# Mutating a minibinder against an alpha/beta fold hydrolase

The target, an alpha/beta fold hydrolase from Gammaproteobacteria: MYLYLHGLGSGGQSSTVTGLKQAGLEVTSVDYQPEFYSQSIQALTDLIMQQPITGVLGTSMGGYYALKLSELTGLRAVAVNVCFEPAKHLQKYLHQPAMNYVTQQPIRIDQAMLDDFAPINPALTPLPTIVIGEQDDLIPAAYQKQFCQNSQWPFITTDWGHRVSNKAKFAEIIRSTRSQG

The starting binder, 72 residues long: MTPFEEMSRADQRIEGNQVLGALYDRIVAGEKPSPEVTEFARAVYEALEAEGVLDELDFTPEELEAIREALQ

Co-folded model of the target and the binder:
């Protein structure tokens, strides 16, 4: 069973999860607060240890968490439109709140929260499957490609924007990683 | 707090994808959004339509139709 990790301001009840299930994948998800690194990584690691999770999936900041969980658990990650460096991406929210689009409540972010994010480990094993949407307006594709190149990670490009619009193709990519062990 | 019409085209797409995406997630889950959530999403939908941005969002035509029906 896969664990799906949502991004900032989203939730576990995602149309991405529904689309992956409709494509025949066994996927579970959970609400968590991506802005709180230490709390979230602890809770997600505990959940993985207590359930039959065999791989982790994530989008945006959920992609960051999928990569961190892969490092901590050894599970294979599939990550799309990844926010590789949350502390950099979220700096704009030090002066204005972000938004939780499920609850319509503001998300207050401070410097201590930014300082808590651990960097992505470029020596990650197993190698993650990285998917980059060429039309991503929120996290530019060029930035994502540069991070992967610096980490010596292969990546798959799609014509997607920031939101995963082709769940069948996403499921196909996920299935192709199962055969790696 | 930037008024929608003052946003760049890219920021309009980002806001539209996030607001309408959250609504769509609730629709797929079988939930009925509150009147407050619905009214806000309707305002964003109408602004995107007026700017000609709806077809630039990350939704299929079927997804947009489901959103439109939920906003009626």
């Amino acid at each position: 069973m896969y664990l799906y990790l949502h991004g900032l301001g989203s939730g576990g009840q995602s149309s991405t999860v529904t689309g992956l299930k409709q494509a025949g994948l066994e996927v579970t998800s959970v609400d968590y607060q991506p802005e709180f690194y230490s709390q979230s990584i602890q809770a997600l690691t505990d959940l993985i240890m207590q359930q039959p999770i065999t791989g982790v999936l994530g989008t945006s900041m959920g992609g960051y968490y999928a990569l961190k969980l892969s490092e901590l658990t050894g599970l294979r990650a599939v990550a799309v439109n990844v926010c590789f460096e949350p502390a950099k991406h979220l700096q704009k929210y030090l002066h204005q709140p972000a938004m939780n689009y499920v609850t319509q409540q503001p998300i207050r972010i401070d410097q201590a929260m930014l300082d808590d994010f651990a960097p992505i480990n470029p020596a990650l094993t197993p190698l993650p499957t990285i998917v980059i949407g060429e039309q991503d307006d929120l996290i530019p594709a060029a930035y994502q490609k540069q991070f992967c190149q610096n980490s010596q990670w292969p990546f798959i490009t799609t014509d997607w924007g920031h939101r995963v619009s082709n769940k069948a193709k996403f499921a196909e990519i996920i299935r192709s990683t199962r055969s790696q062990g | 707090m930037t008024p929608f019409e003052e946003m760049s085209r890219a920021d309009q797409r980002i806001e539209g994808n996030q607001v309408l995406g959250a609504l769509y997630d609730r629709i797929v889950a079988g939930e009925k959004p509150s009147p407050e959530v619905t009214e806000f999403a309707r305002a964003v939908y109408e602004a995107l339509e007026a700017e000609g941005v709806l077809d630039e969002l990350d939704f299929t035509p079927e997804e947009l139709e489901a959103i439109r029906e939920a906003l009626q």

The site is mostly loops. Binder helix 1 lies across the target's S14, S15, T18, Y101, D137 and L138, and helix 2 reaches the target's Q104. The following binder loop and helix 3 meet the target around R163.

All structures and binding changes here are computed predictions, with no measurement to confirm them. Every mutation is in the binder, and each design is compared with the working design, meaning the best so far.

## Design 1: E15A, Y24L, F59H

Together, E15A, Y24L and F59H are expected to hurt binding badly. In the starting binder, E15 grazes the target's Y101, Y24 rests against its S15 and F59 against its R163. The mutant cannot be placed reliably, so its contacts are unknown. Shrinking two aromatic side chains may remove useful surface.

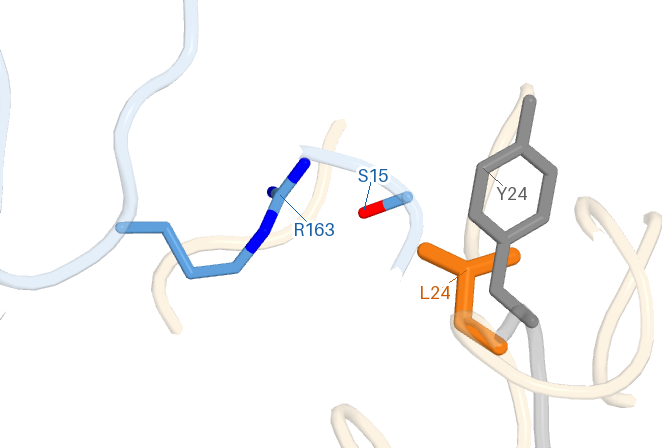
Y24L near the target's S15 and R163, with the old side chain gray, the new one orange and target residues blue. Here and below, any dashes link polar atoms that lie close in one sampled model; the discussion ignores those that don't recur across predictions.

## Design 2: A22W, V28H

A22W with V28H is expected to hurt. A22 sits against the target's Y101 and V28 against its T18, both on the binding face of helix 1. The prediction gives no dependable complex. Larger rings may not fit where these small side chains do, though either mutation could be responsible.

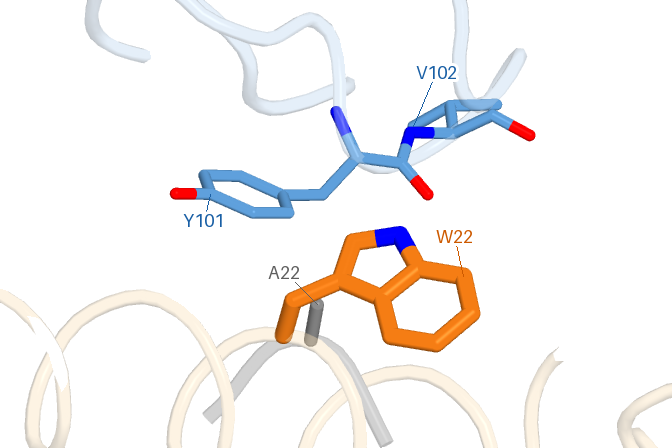
A22W beside the target's Y101 and V102.

## Design 3: A10P, E63K

Expect A10P and E63K to hurt a great deal. A10 has no stable target contact, while E63 on helix 3 forms salt bridges with the target's R163 and K167. The mutant's placement is uncertain, but both changes are chemically suspect: proline can disrupt helix 1, and lysine brings positive charge to a positive patch.

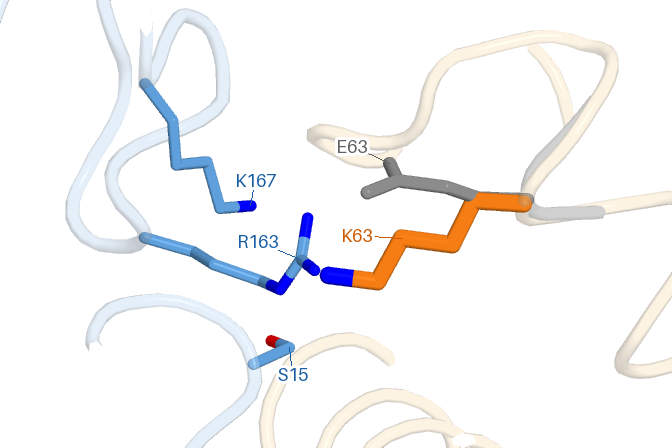
E63K, overlaid on the earlier design's pose, with the target's S15, R163 and K167.

## Design 4: R26M, D58E

The pair R26M and D58E is expected to help. On helix 1, R26 hydrogen-bonds to the backbone of the target's V102, whereas methionine offers that residue a nonpolar contact. In the loop, E58 still lies against the target's G161 and R163 and bonds to the backbone of H162 and R163. However, it loses the bond made by its own backbone and approaches the like-charged target D137.

Elsewhere, binder E15 gains a hydrogen bond and closer contact with the target's Y101, E31 meets the target's Q13, and E63 loses its bridge to R163. The benefit could come from either mutation or from this resettling. Both carry into the working design.

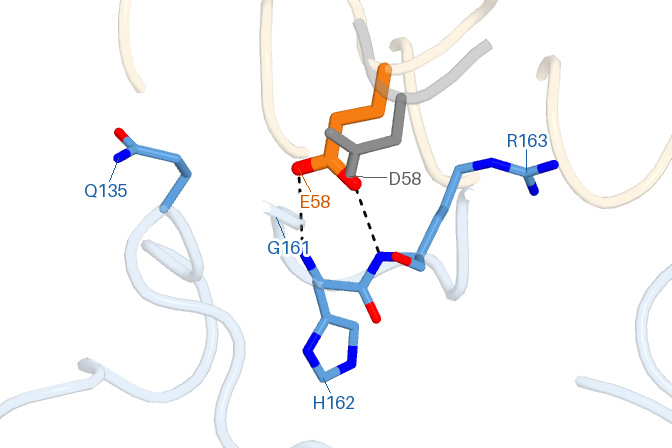
D58E among the target's Q135, G161, H162 and R163.

## Design 5: E15A, V37I, F40N

Combining E15A, V37I and F40N is expected to hurt severely. In the working design, E15 bonds to the target's Y101, while V37 and F40 on helix 2 lean on its Q104. No trustworthy arrangement emerges for the mutant. Alanine cannot make that hydrogen bond and asparagine lacks the broad ring, so two supports may vanish at once.

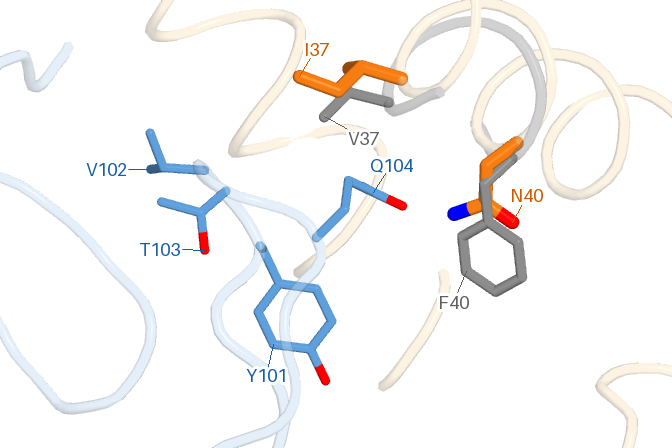
V37I and F40N facing the target's Y101, V102, T103 and Q104.

## Design 6: A41K

On its own, A41K is expected to help. The alanine on helix 2 has no lasting target contact. Lysine lies along the target's Q104 and hydrogen-bonds to both Q104 and the backbone of Y101. Its length and terminal hydrogen-bond donor seem well suited to these otherwise distant partners. Binder V37 also gains contact with the target's T103, while M26 leaves V102. K41 joins the working design.

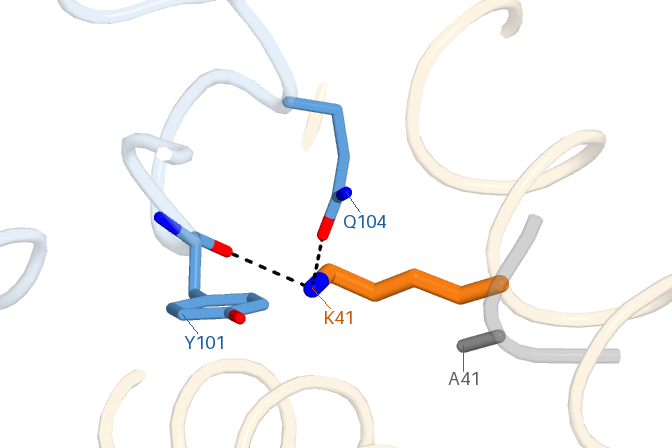
A41K next to the target's Y101 and Q104.

## Design 7: D25E, F59Y

D25E plus F59Y is expected to hurt. Like the aspartate, E25 touches the target's S14 and bonds to the side chain and backbone of S15. Y59 keeps the contact with the target's R163.

These local contacts do not explain the decline. Further off, binder E15 loses its bond to Y101 and Y24 leaves S15, although V37 gains Q104 and E63 regains R163. The longer acid may nudge helix 1 out of position.

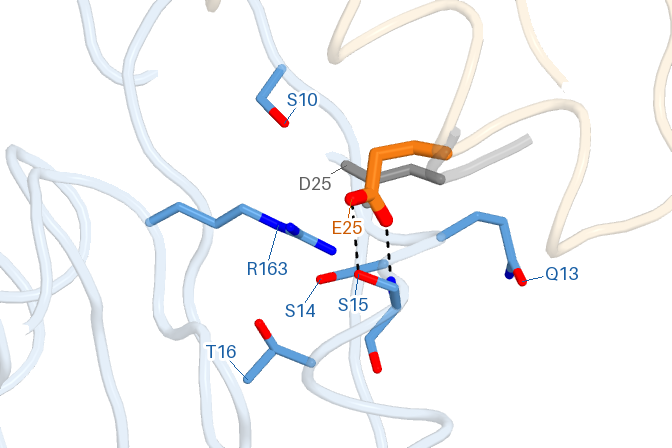
D25E with the target's S10, Q13, S14, S15, T16 and R163.

## Design 8: Q18Y, F40S, K41F

With Q18Y, F40S and K41F, the changes are expected to hurt heavily. Beforehand, Q18 touches the target's Y101, F40 touches its Q104, and K41 bonds to both. There is no credible model of the new complex. Phenylalanine cannot supply the lysine's hydrogen bonds, serine offers little surface, and tyrosine may crowd position 18.

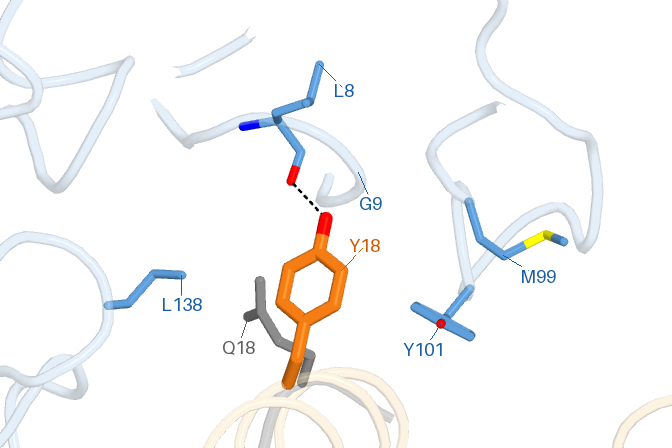
Q18Y near the target's L8, G9, M99, Y101 and L138.

## Design 9: V19M, K41L

V19M and K41L are expected to hurt by a wide margin. M19 maintains the valine's contact with the target's Y101. L41, however, only brushes the target's Q104 and makes none of the lysine's hydrogen bonds, and binder V37 slips off T103. Position 41 is the likelier cause, consistent with design 6: a shorter, nonpolar side chain seems a poor substitute here.

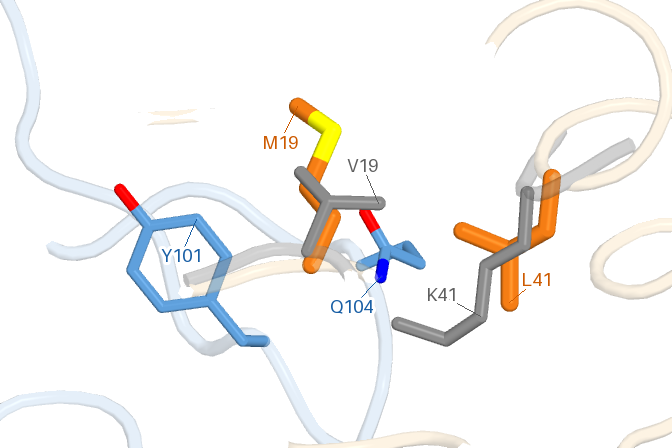
V19M and K41L beside the target's Y101 and Q104.

## Design 10: D25E, F40H, E58D

The set D25E, F40H and E58D is expected to hurt greatly. E25 preserves the bonds to the target's S15, and D58 recovers its backbone bond to the target's R163. H40 makes only marginal contact with the target's Q104, where phenylalanine sat snugly.

Binder K41 also stops lying along Q104, and V37 shifts from T103 to Q104. A looser helix 2 may contribute, and neither a restored Q18 bond to Y101 nor the E63 bridge to R163 appears to compensate.

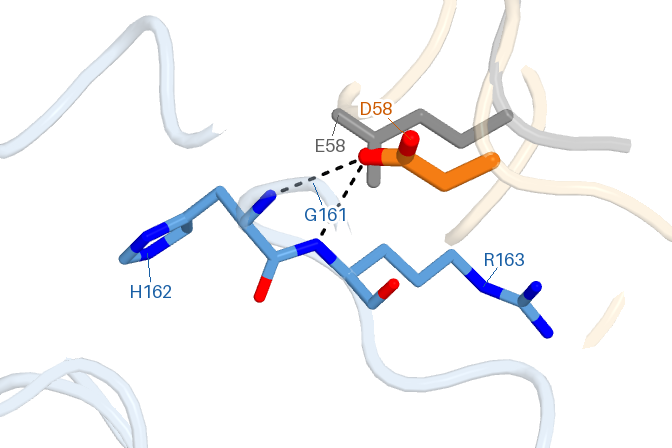
E58D against the target's G161, H162 and R163.

## Design 11: V28H, E58Y

Making V28H and E58Y is expected to hurt considerably. V28 touches the target's S15 and T18, but histidine retains only S15. Y58 covers the target's G161, H162 and R163 and bonds to R163 through its own backbone, yet the glutamate's bonds to the target backbone disappear. Binder M26 regains V102. A ring probably cannot replace an acid that accepts hydrogen bonds from this loop, though H28 may share the blame.

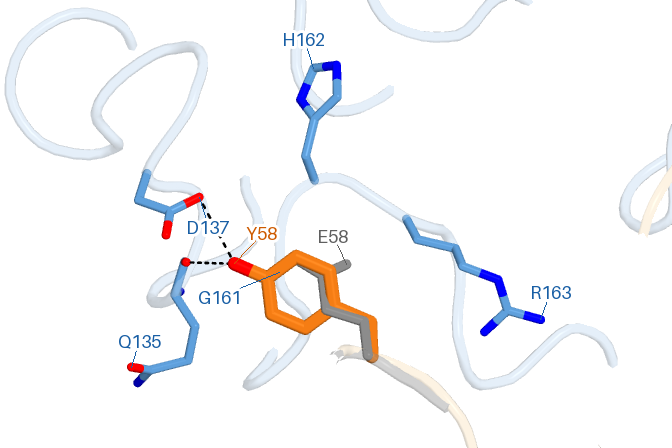
E58Y with the target's Q135, D137, G161, H162 and R163.

## Design 12: Q18L, G21E, F40Y

As a group, Q18L, G21E and F40Y are expected to help. L18 keeps the glutamine's contact with the target's Y101 and adds L138, a sensible nonpolar match. G21 scarcely reaches the target's R163, whereas E21 lies against it and forms a salt bridge. Y40 stays on the target's Q104, and binder E63 recovers its bridge to R163.

Better nonpolar contact and charge pairing are both plausible reasons, but the contributions cannot be separated. All three mutations enter the working design.

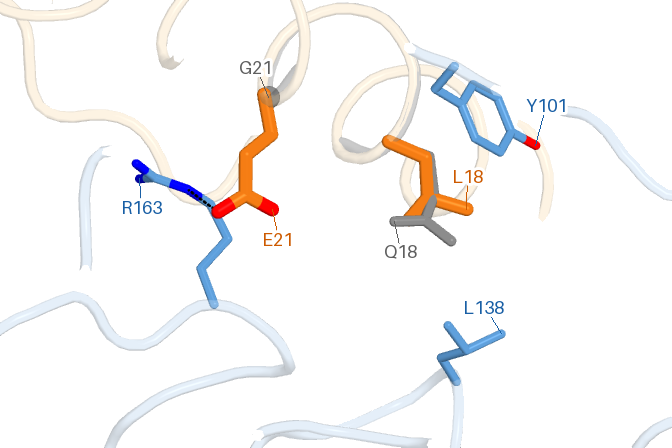
Q18L and G21E facing the target's Y101, L138 and R163.

## Design 13: E15Q, D25E

E15Q alongside D25E is expected to hurt sharply. Q15 still bonds to the target's Y101 but no longer rests against it. E25 keeps its bond to the backbone of the target's S15 while losing the one to the side chain. Binder E21 picks up a bond to S15, and A22 meets V102.

These modest shifts only partly explain so large a drop. Every design containing D25E fares worse, which suggests that length matters here, although it never appears alone.

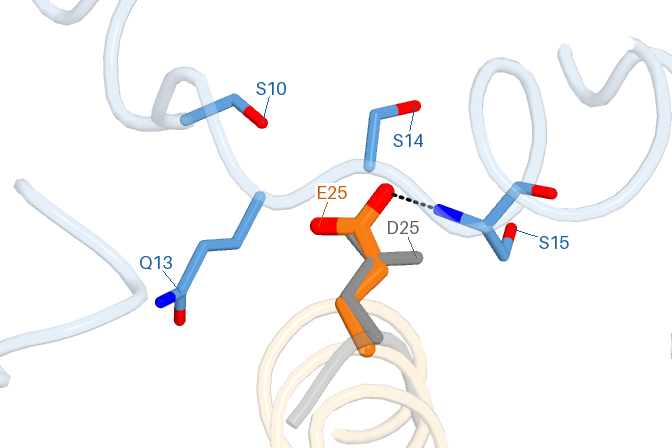
D25E beside the target's S10, Q13, S14 and S15.

## Design 14: A10V

A10V is expected to make little difference. Valine reaches the target's D137 from helix 1, which alanine does not consistently do. A nonpolar group touching a carboxylate probably offers little, so an extra contact need not be a gain. The working design keeps A10.

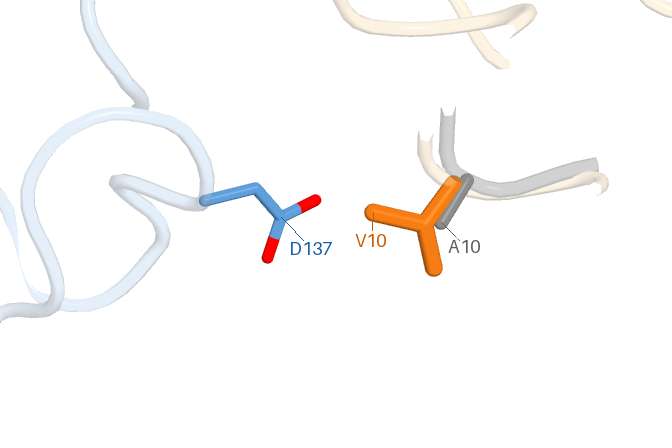
A10V near the target's D137.

## Design 15: E21G, V37I

Pairing E21G with V37I is expected to hurt. Returning to glycine removes the salt bridge and nearly all of this position's contact with the target's R163. I37 touches the target's T103 and Q104 just as valine does. That points to the loss of E21, without ruling out a cost from isoleucine.

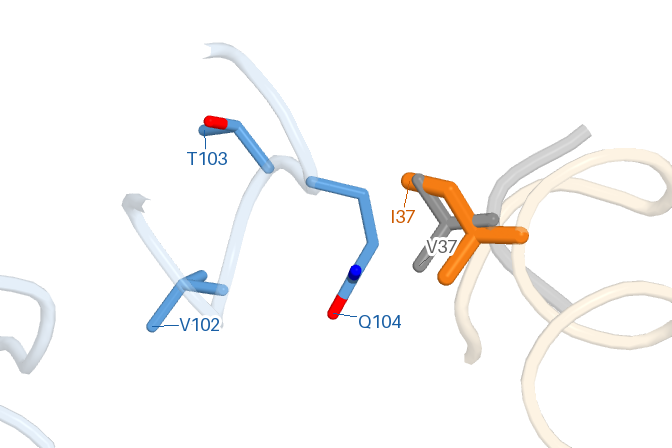
V37I next to the target's V102, T103 and Q104.

## Design 16: D55G

Binding is expected to stay about the same with D55G. Neither aspartate nor glycine at this loop position holds a contact with the target, which probably explains the indifference. D55 stays.

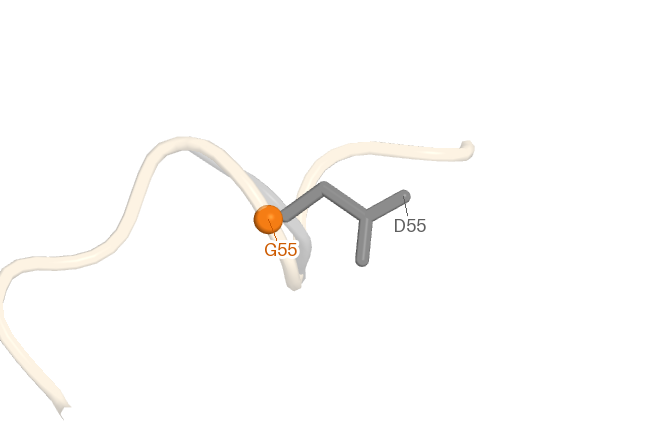
D55G, with no target residue close enough to be drawn.

## Design 17: D25M, E58Q

D25M and E58Q are expected to hurt substantially. In the working design, D25 bonds to the target's S15, and E58 to the backbone of its H162 and R163. The mutant has no reliable binding position. Methionine is a poor hydrogen-bond partner and glutamine lacks the charge, so two separate polar anchors may weaken together.

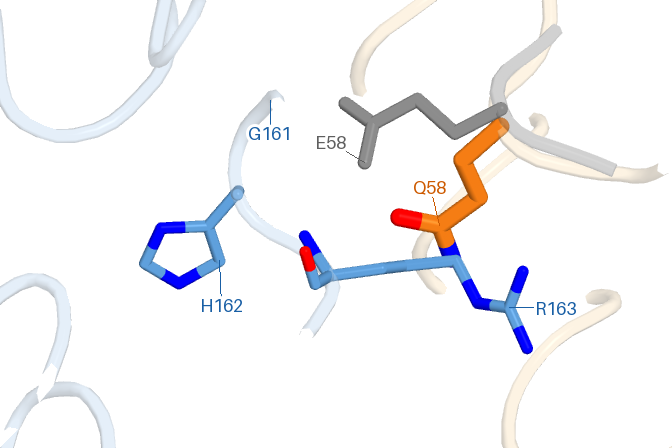
E58Q, overlaid on the earlier design's pose, with the target's G161, H162 and R163.

## Design 18: E15R, Y24I

The combination of E15R and Y24I is expected to hurt. Arginine loses the glutamate's hydrogen bond and contact with the target's Y101 and finds no stable replacement. Where Y24 rests on the target's S15, isoleucine only skims S15 and R163. Both losses on helix 1 could contribute.

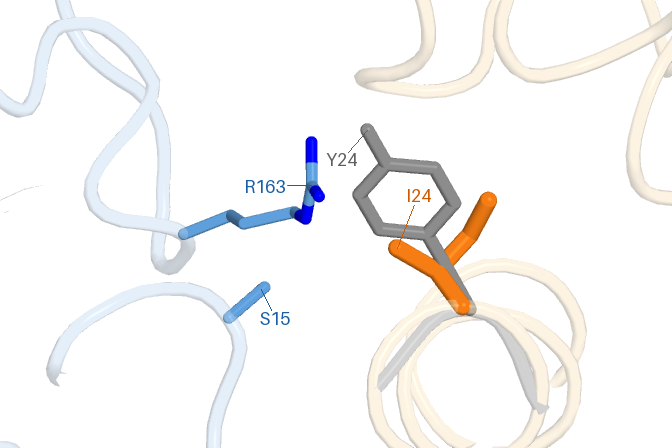
Y24I near the target's S15 and R163.

## The resulting binder

The best overall is design 12: MTPFEEMSRADQRIEGNLVLEALYDMIVAGEKPSPEVTEYKRAVYEALEAEGVLDELEFTPEELEAIREALQ

It carries Q18L, G21E, R26M, F40Y, A41K and D58E. Its interface is modelled with confidence, and it is predicted to bind far better than the starting binder.

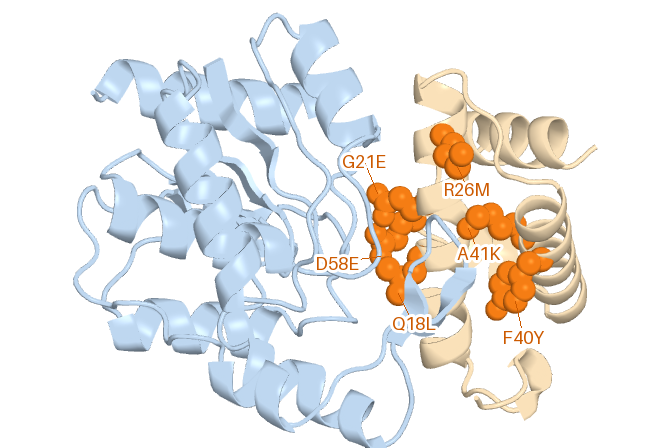
The final complex, with the target pale blue, the binder pale orange and the side chains that differ from the start as orange spheres.

## What this target wants from a binder

Around the target's Y101 and L138, the predictions favor modestly sized nonpolar side chains at binder positions 14, 18, 19 and 22, plus a glutamate at 15 to bond with Y101. On helix 2, they favor valine at 37, phenylalanine or tyrosine at 40, and lysine at 41 to reach Q104 and the Y101 backbone. K41 is the only gain traced to a single mutation.

Near the target's R163, they favor acids: binder E21 and E63 for salt bridges and E58 for bonds to the target backbone, with F59 alongside. At the target's S14, S15 and T18, they favor the short binder D25, flanked by Y24 and V28.

The things to avoid are inferred mostly from combined mutations: removing those acids, lengthening D25, making position 41 nonpolar, shrinking the aromatics at 24 or 40, putting rings at 18, 22 or 28, and placing proline within helix 1.